# Designing a minibinder for an arginine-rich maturase surface

A surface crowded with arginines poses a chemical problem. Each arginine ends in a positive charge, but it also has a hydrocarbon stem and a flat face, so a binder can meet it with either a carboxylate or a nonpolar group. Here that surface belongs to a group II intron maturase-specific domain-containing protein from a Lentisphaerota bacterium.

Target: MGKTRTGIHAESLLRFRRKVRKLTARDRGRSLAAVIGELNSLLRGWGGYFRPGLCETLAGELDHWIRRRLRAYVWTQWQLPRTRVSNLVERGTAQRWAVAVGNTRKGAWRLSKNGTVCAALPDDWFTRSAGVILLGSFCQ

Starting minibinder, 76 residues: MNLLNFSDEDKEKFKKLVEKVEKKYEEIISKQSNPFKIQELEDLFEEFQDDVKKVRDLEDAKEAASELLEELKEFE

Modelled complex:
């Protein structure tokens, strides 16, 4: 059962999402660390400001989308099938699945919800290893 | 986008194809008020834009357009 939303305006959510999209645009050519640094500045500011209205359900939905944006960013930075296969294997994917997924022609956004990619870049990796400050941390 | 290798006719077909997709996308997204549906549409359109930058020929562009147009039907 989700928590009651407190009425963050739809326009504010749209502006927030567009800012996240701009920061995580896959053609930026910035390192993941640089992108996360900029993203954390946005998330601290927005999360702090909207904390009174930021329920677990909304924060969870936005955090899920943010992680998906970052997975797509990482997938794009790997670029080549052999790099994608190598990274998936390094992160625990069995070789045959890594080859099948790493050689896909599907775009990074479609791949960002792929089960193999999600297992290789799991939810807790973003906070524990990549250092993302997700909106769930602002829920009381 | 490698349009330098396209014939003038294929460049025009490519431009018209992209314009058709953009027009349909704008039509659909302008009717949406649910922020999560708008989010999905913007992410789908971004992927289309990324795909058309990488096309090798008109058939690649048609495939990218077909995929987005099919996804857009979910929002009509």
């Amino acid at each position: 059962m989700g928590k009651t939303r407190t009425g963050i305006h739809a326009e504010s959510l749209l502006r927030f999402r567009r800012k996240v999209r701009k920061l995580t645009a896959r053609d930026r050519g910035r390192s993941l660390a640089a992108v996360i640094g900029e993203l954390n500045s946005l998330l601290r500011g927005w999360g702090g400001y909207f904390r009174p209205g930021l329920c677990e359900t909304l924060a969870g939905e936005l955090d899920h989308w943010i992680r998906r944006r970052l997975r797509a960013y990482v997938w794009t930075q790997w670029q080549l099938p052999r790099t994608r296969v190598s990274n998936l294997v390094e992160r625990g994917t069995a070789q045959r699945w890594a080859v099948a997924v790493g050689n896909t022609r599907k775009g990074a956004w479609r791949l960002s919800k792929n089960g193999t990619v999600c297992a290789a870049l799991p939810d807790d990796w973003f906070t524990r290893s990549a250092g993302v400050i997700l909106l769930g941390s602002f829920c009381q | 986008m490698n349009l330098l290798n396209f014939s003038d006719e294929d460049k025009e077909k490519f431009k018209k194809l992209v314009e058709k997709v953009e027009k349909k996308y704008e039509e659909i997204i302008s009717k949406q008020s649910n922020p999560f549906k708008i989010q999905e549409l913007e992410d789908l359109f971004e992927e289309f834009q990324d795909d058309v930058k990488k096309v090798r020929d008109l058939e690649d562009a048609k495939e990218a357009a077909s995929e987005l147009l099919e996804e857009l039907k979910e929002f009509e």

All structures are computed, and each effect reflects a prediction model's assessment of the interface, not a measurement.

The binder initially docks through helix 2. Its E42, D43, E46 and D50 pair with the target's R18, R21, R69 and R26, while its E47 reaches the target's G107 to R110. Each variant mutates the current lead, at first the starting design, and is compared with it.

## The face of helix 2

D43P + K53P is predicted to weaken binding sharply, leaving no reliable docking arrangement. The binder's D43 forms salt bridges with the target's R21 and R69, hydrogen-bonds to W65 and lies against W109, while the binder's K53 pairs with the target's D27. Proline supplies neither charge and probably distorts the helix.

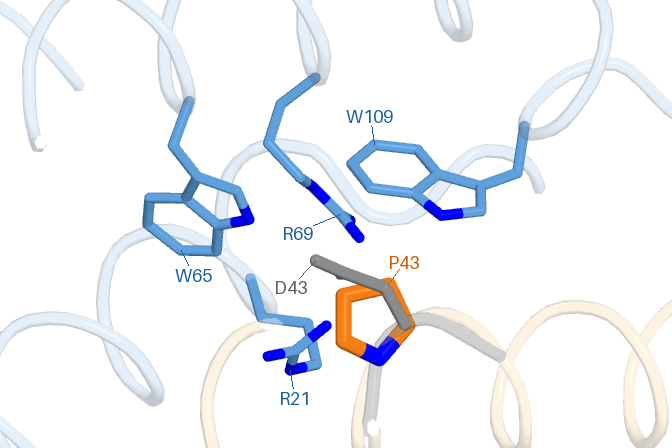
D43P laid onto the earlier pose near R21, W65, R69 and W109, with the old side chain gray, the new one orange and target residues blue. In every panel, a dashed line is a polar contact in that particular model; only those that persist from model to model count as bonds in the text.

D43E + E47D underperforms in silico. The binder's E43 keeps the same partners, but the shorter D47 loses a hydrogen bond to the backbone of the target's R110, although the binder's D51 gains a salt bridge there. Both charges are preserved, so reach may matter.

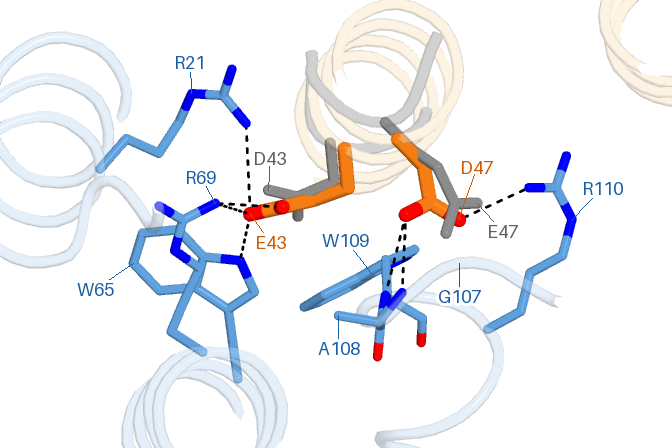
D43E + E47D with target R21, W65, R69 and G107 to R110.

P35D + L44F is expected to reduce affinity. Binder position 35 retains its backbone hydrogen bond to the target's R17, and F44 rests on the target's W109, which leucine only grazed. These contacts do not explain the decline.

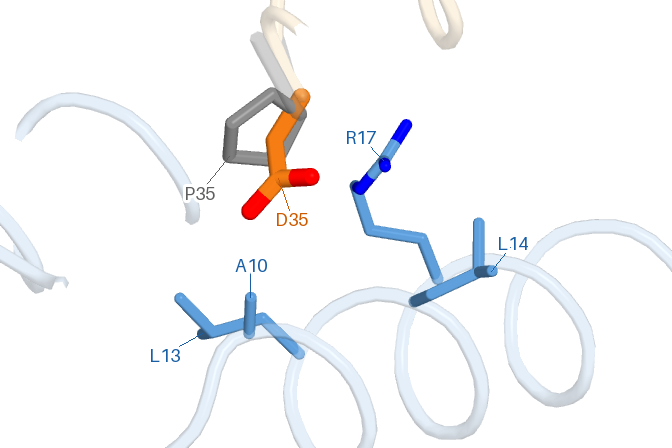
P35D with target A10, L13, L14 and R17.

Q39Y + E42Y also underperforms in silico, and the binder shifts. Position 39 leaves the target's R17 and W65 for L14, while position 42 gives up salt bridges to R18 and R21 without finding a steady partner. The binder's K53 also separates from the target's D27. New salt bridges elsewhere apparently fail to compensate.

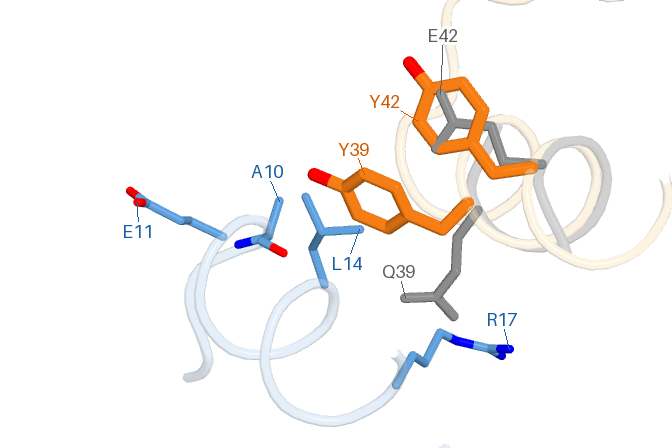
Q39Y + E42Y near target A10, E11, L14 and R17, with the old binder laid onto the new pose.

F36M + E47G is predicted to strengthen binding. Binder position 36 moves from the target's E61 to R17. Glycine surrenders E47's hydrogen bonds to the backbone of the target's A108, W109 and R110, plus its salt bridge to R110, and merely brushes R26 and W109. Meanwhile the binder's P35 meets the target's A10, and its D57 pairs with R105. Removing a side chain may let the binder settle differently, though either mutation could be responsible. Both carry forward in the new lead.

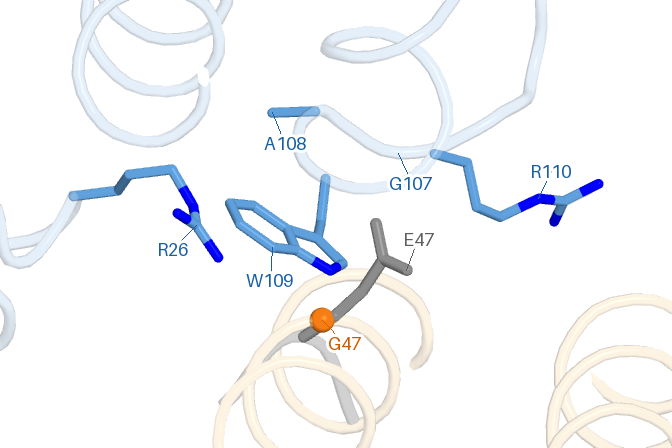
E47G with target R26 and G107 to R110.

## Helix 2 and its flanking regions

With P35I + D43Q, expected affinity falls steeply and the pose becomes uncertain. In the current lead, P35 touches the target's A10 and L14. Isoleucine remains nonpolar, whereas glutamine cannot reproduce D43's salt bridges to R21 and R69, making lost charge the likelier cause.

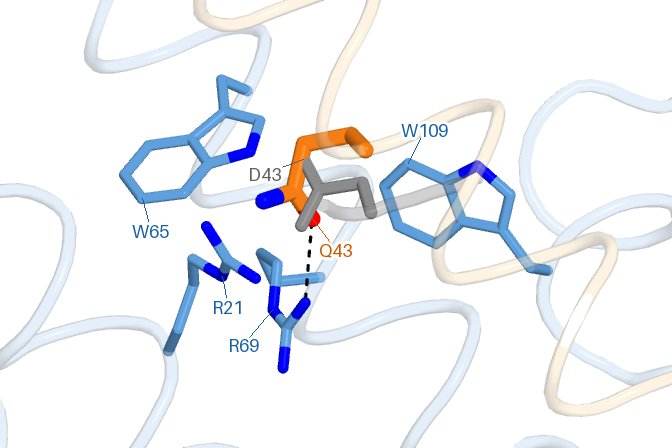
D43Q with target R21, W65, R69 and W109.

I38W + E46P underperforms badly in silico, with no dependable pose. The binder's I38 sits against the target's L14, and its E46 pairs with R21, R26 and R69. Tryptophan may crowd the first site, while proline removes the charge and a helical backbone hydrogen bond at the second.

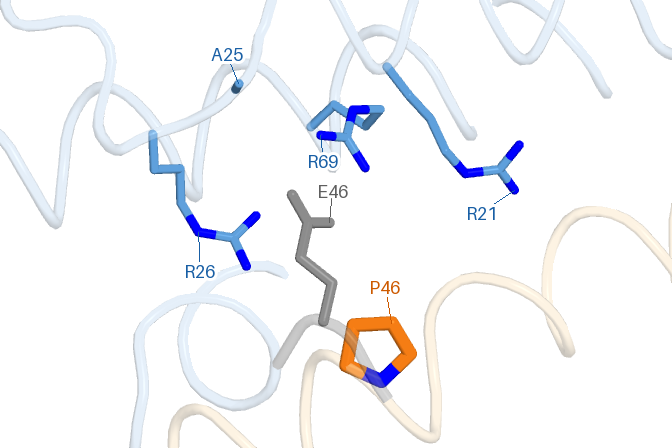
E46P with target R21, A25, R26 and R69.

I38D + R56Y is predicted to weaken binding greatly, and docking is again unresolved. Tyrosine removes a positive charge from the binder's loop near the target's R105, which should ease repulsion. Aspartate, however, puts a charge where I38 met the nonpolar L14, plausibly the greater cost.

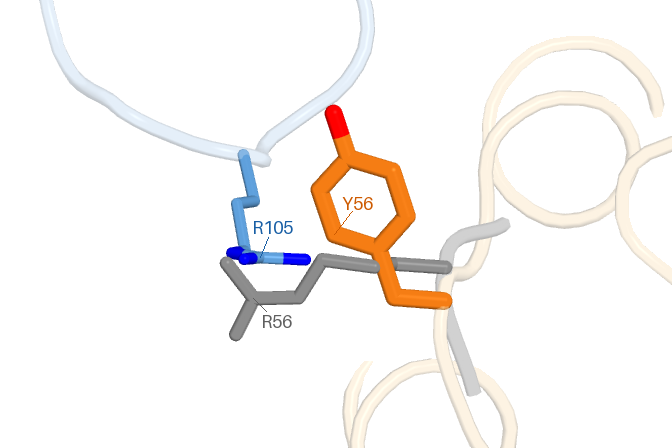
R56Y with target R105.

E42W + K54Y leaves predicted affinity about unchanged, so the current lead stays. The binder's W42 trades salt bridges to the target's R18 and R21 for contact with those residues and L14. Y54 loses lysine's faint touch on the target's T76. A broad ring lying against arginines may substitute for charge pairing here.

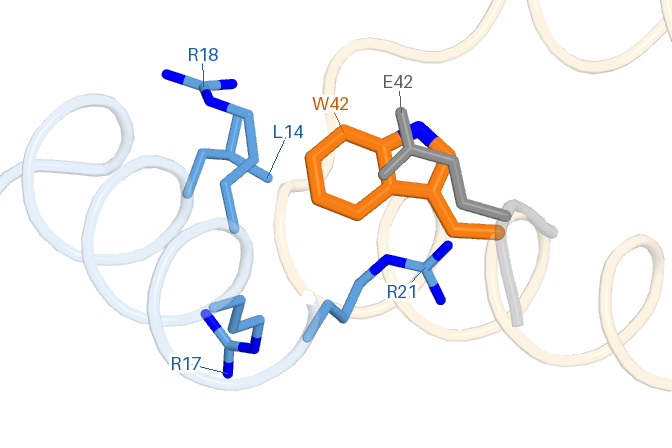
E42W with target L14, R17, R18 and R21.

## Helices 2 and 3 and the loop between them

G47N + D60E is expected to reduce affinity. Unlike glycine, the binder's N47 presses against the target's W109 and hydrogen-bonds to its backbone. In helix 3, E60 preserves aspartate's salt bridge to the target's R105, but the binder's D57 loses its own. An added hydrogen bond need not improve the overall fit.

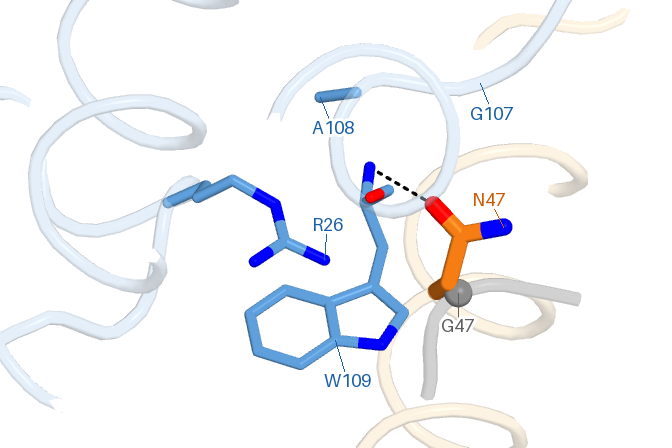
G47N with target R26, G107, A108 and W109.

For Q39F + D43N, the prediction is much weaker binding. The binder's F39 contacts the target's L14, R17 and W65, giving up glutamine's hydrogen bond to R21. N43 turns to R17 and W65, abandoning the salt bridges to R21 and R69. Asparagine is nearly the shape of aspartate, so the missing charge is a reasonable suspect.

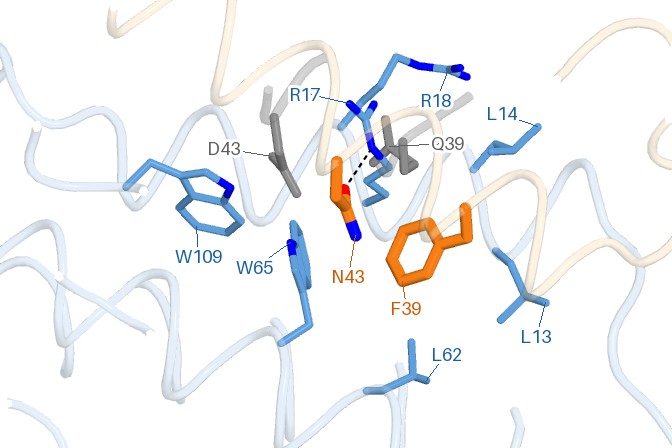
Q39F + D43N with target L14, R17, R18, W65 and W109.

E42L + E46L underperforms severely in silico and yields no trustworthy pose. These glutamates together engage the target's R18, R21, R26 and R69. Leucines suit a helix but presumably cannot make up for the lost charge pairing.

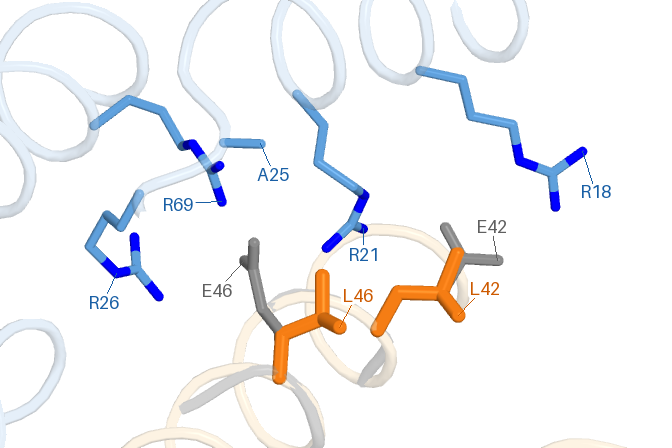
E42L + E46L laid onto the earlier pose near target R18, R21, A25, R26 and R69.

R56F + D60E is predicted to weaken binding. The binder's F56 replaces a repulsive charge with a ring against the target's R105, and E60 keeps the salt bridge there. Yet the binder's D57 again loses R105. Both variants containing D60E share that loss, suggesting that the longer acid displaces its neighbor.

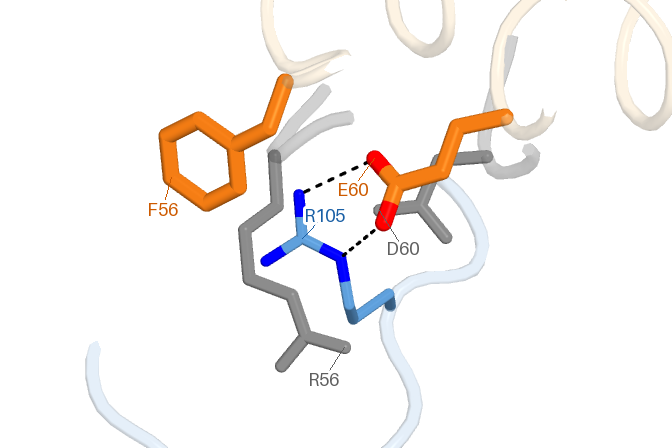
R56F + D60E with target R105.

E42T + D57F is expected to reduce affinity substantially, with no convincing placement of the binder. Threonine has neither glutamate's charge nor tryptophan's breadth to offer the target's R18 and R21. F57 removes the loop's acid facing R105, so both ends of the interface may suffer.

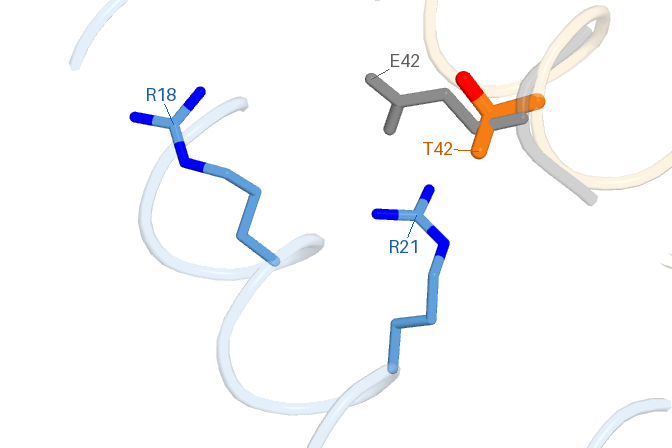
E42T with target R18 and R21.

E46A + E67P falls far behind in silico, and its pose is unreliable. Alanine removes the binder's salt bridges to the target's R21, R26 and R69. Proline removes E67's pairing with R110 and may kink helix 3.

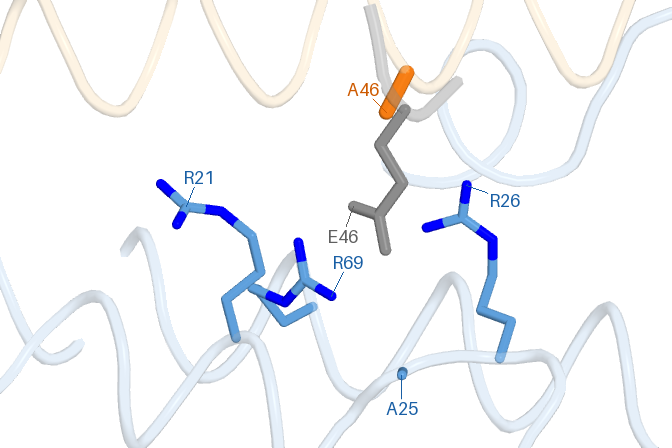
E46A with target R21, A25, R26 and R69.

P35W + E42R is predicted to weaken binding considerably. The binder's W35 touches the target's A10 and L14, as proline did. R42 places a positive charge beside R18 and R21, turning attraction into repulsion, which probably accounts for much of the loss.

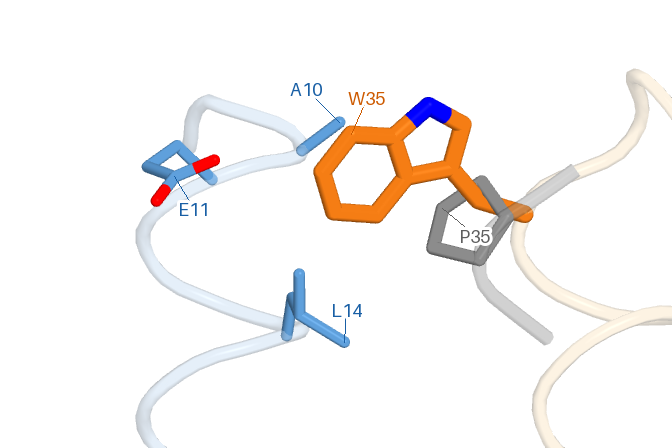
P35W with target A10, E11 and L14.

Expected affinity drops heavily with E46Y + E63Q, and no clear docking mode emerges. The binder's E63 only skims the target's R110, so suspicion falls on replacing E46, whose salt bridges to R21, R26 and R69 tyrosine cannot form.

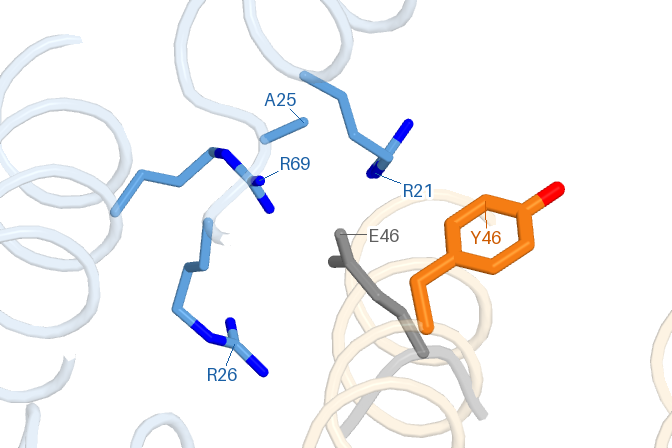
E46Y with target R21, A25, R26 and R69.

Q39F + E63L is expected to enhance affinity. The binder's F39 spreads across the target's L14, R17, R18 and R21, with a backbone hydrogen bond to R21. L63 exchanges marginal contact with R110 for a seat against the target's R105 and K106. Further along helix 3, E67 meets K106, and E71 pairs with R110 and K113. The new side chains probably cover the stems of basic residues while neighboring acids meet the charges. Their separate shares are unknown, but F39's tolerance here points to D43N in the earlier loss. Both mutations join the current lead.

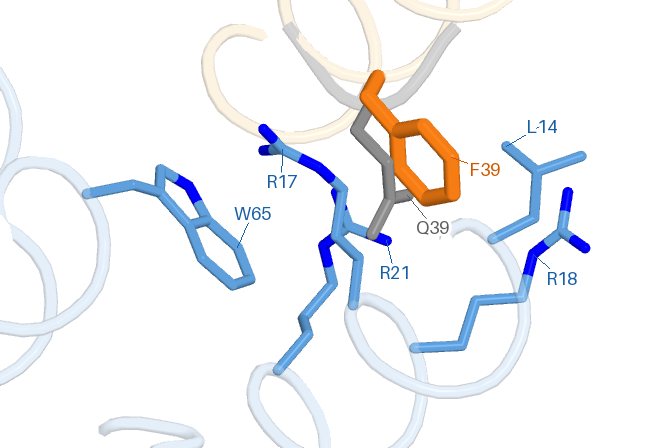
Q39F with target L14, R17, R18, R21 and W65.

E26L + G47N underperforms markedly in silico. Binder position 26, in helix 1, has no lasting target contact before or after. N47 hydrogen-bonds to the target's R26 and leans on W109, while the binder's E46 loses R26 and its D43 loses W109. Asparagine may intrude on its neighbors' contacts, although an effect of E26L on the fold cannot be excluded.

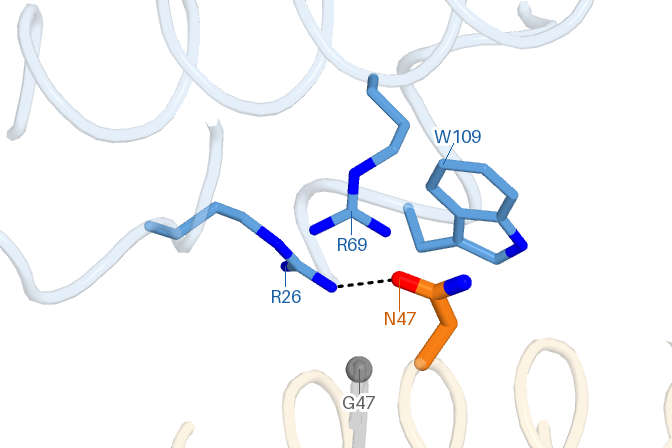
G47N with target R26, R69 and W109.

## The assembled interface

The best design carries F36M + Q39F + E47G + E63L. It far outperforms the starting design in silico, and its interface is predicted with confidence.

Final minibinder: MNLLNFSDEDKEKFKKLVEKVEKKYEEIISKQSNPMKIFELEDLFEGFQDDVKKVRDLEDAKLAASELLEELKEFE

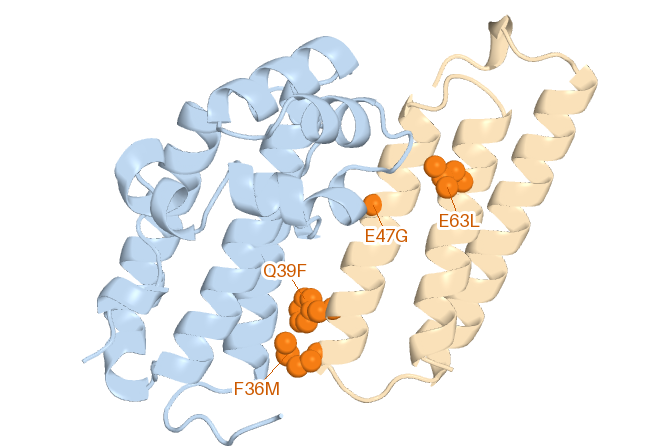
The final complex, with the target pale blue, the binder pale orange and side chains that differ from the start as orange spheres.

The predictions favor an acidic core on binder helix 2: D43 facing the target's R21, W65, R69 and W109, and E46 facing R26 and R69. Every variant replacing either with an uncharged residue fares far worse, though each also carries a second mutation. Binder position 42 suits glutamate, or possibly tryptophan, beside the target's R21. The binder's D50 and K53 complement the target's R26 and D27.

Around that core, the predictions favor nonpolar side chains: the binder's F39 over the target's L14 and nearby arginines, and its L63 against R105 and K106. Glycine at binder position 47, introduced with M36, appears to leave useful room. The binder's D57 and D60 meet the target's R105, while its E67 meets R110 and its E71 meets R110 and K113.

The predictions argue against prolines within the helices, positive charge at binder position 42, an acid at 38, asparagine at 47 and a longer acid at 60. They favor adding nonpolar contact while keeping the central salt bridges intact.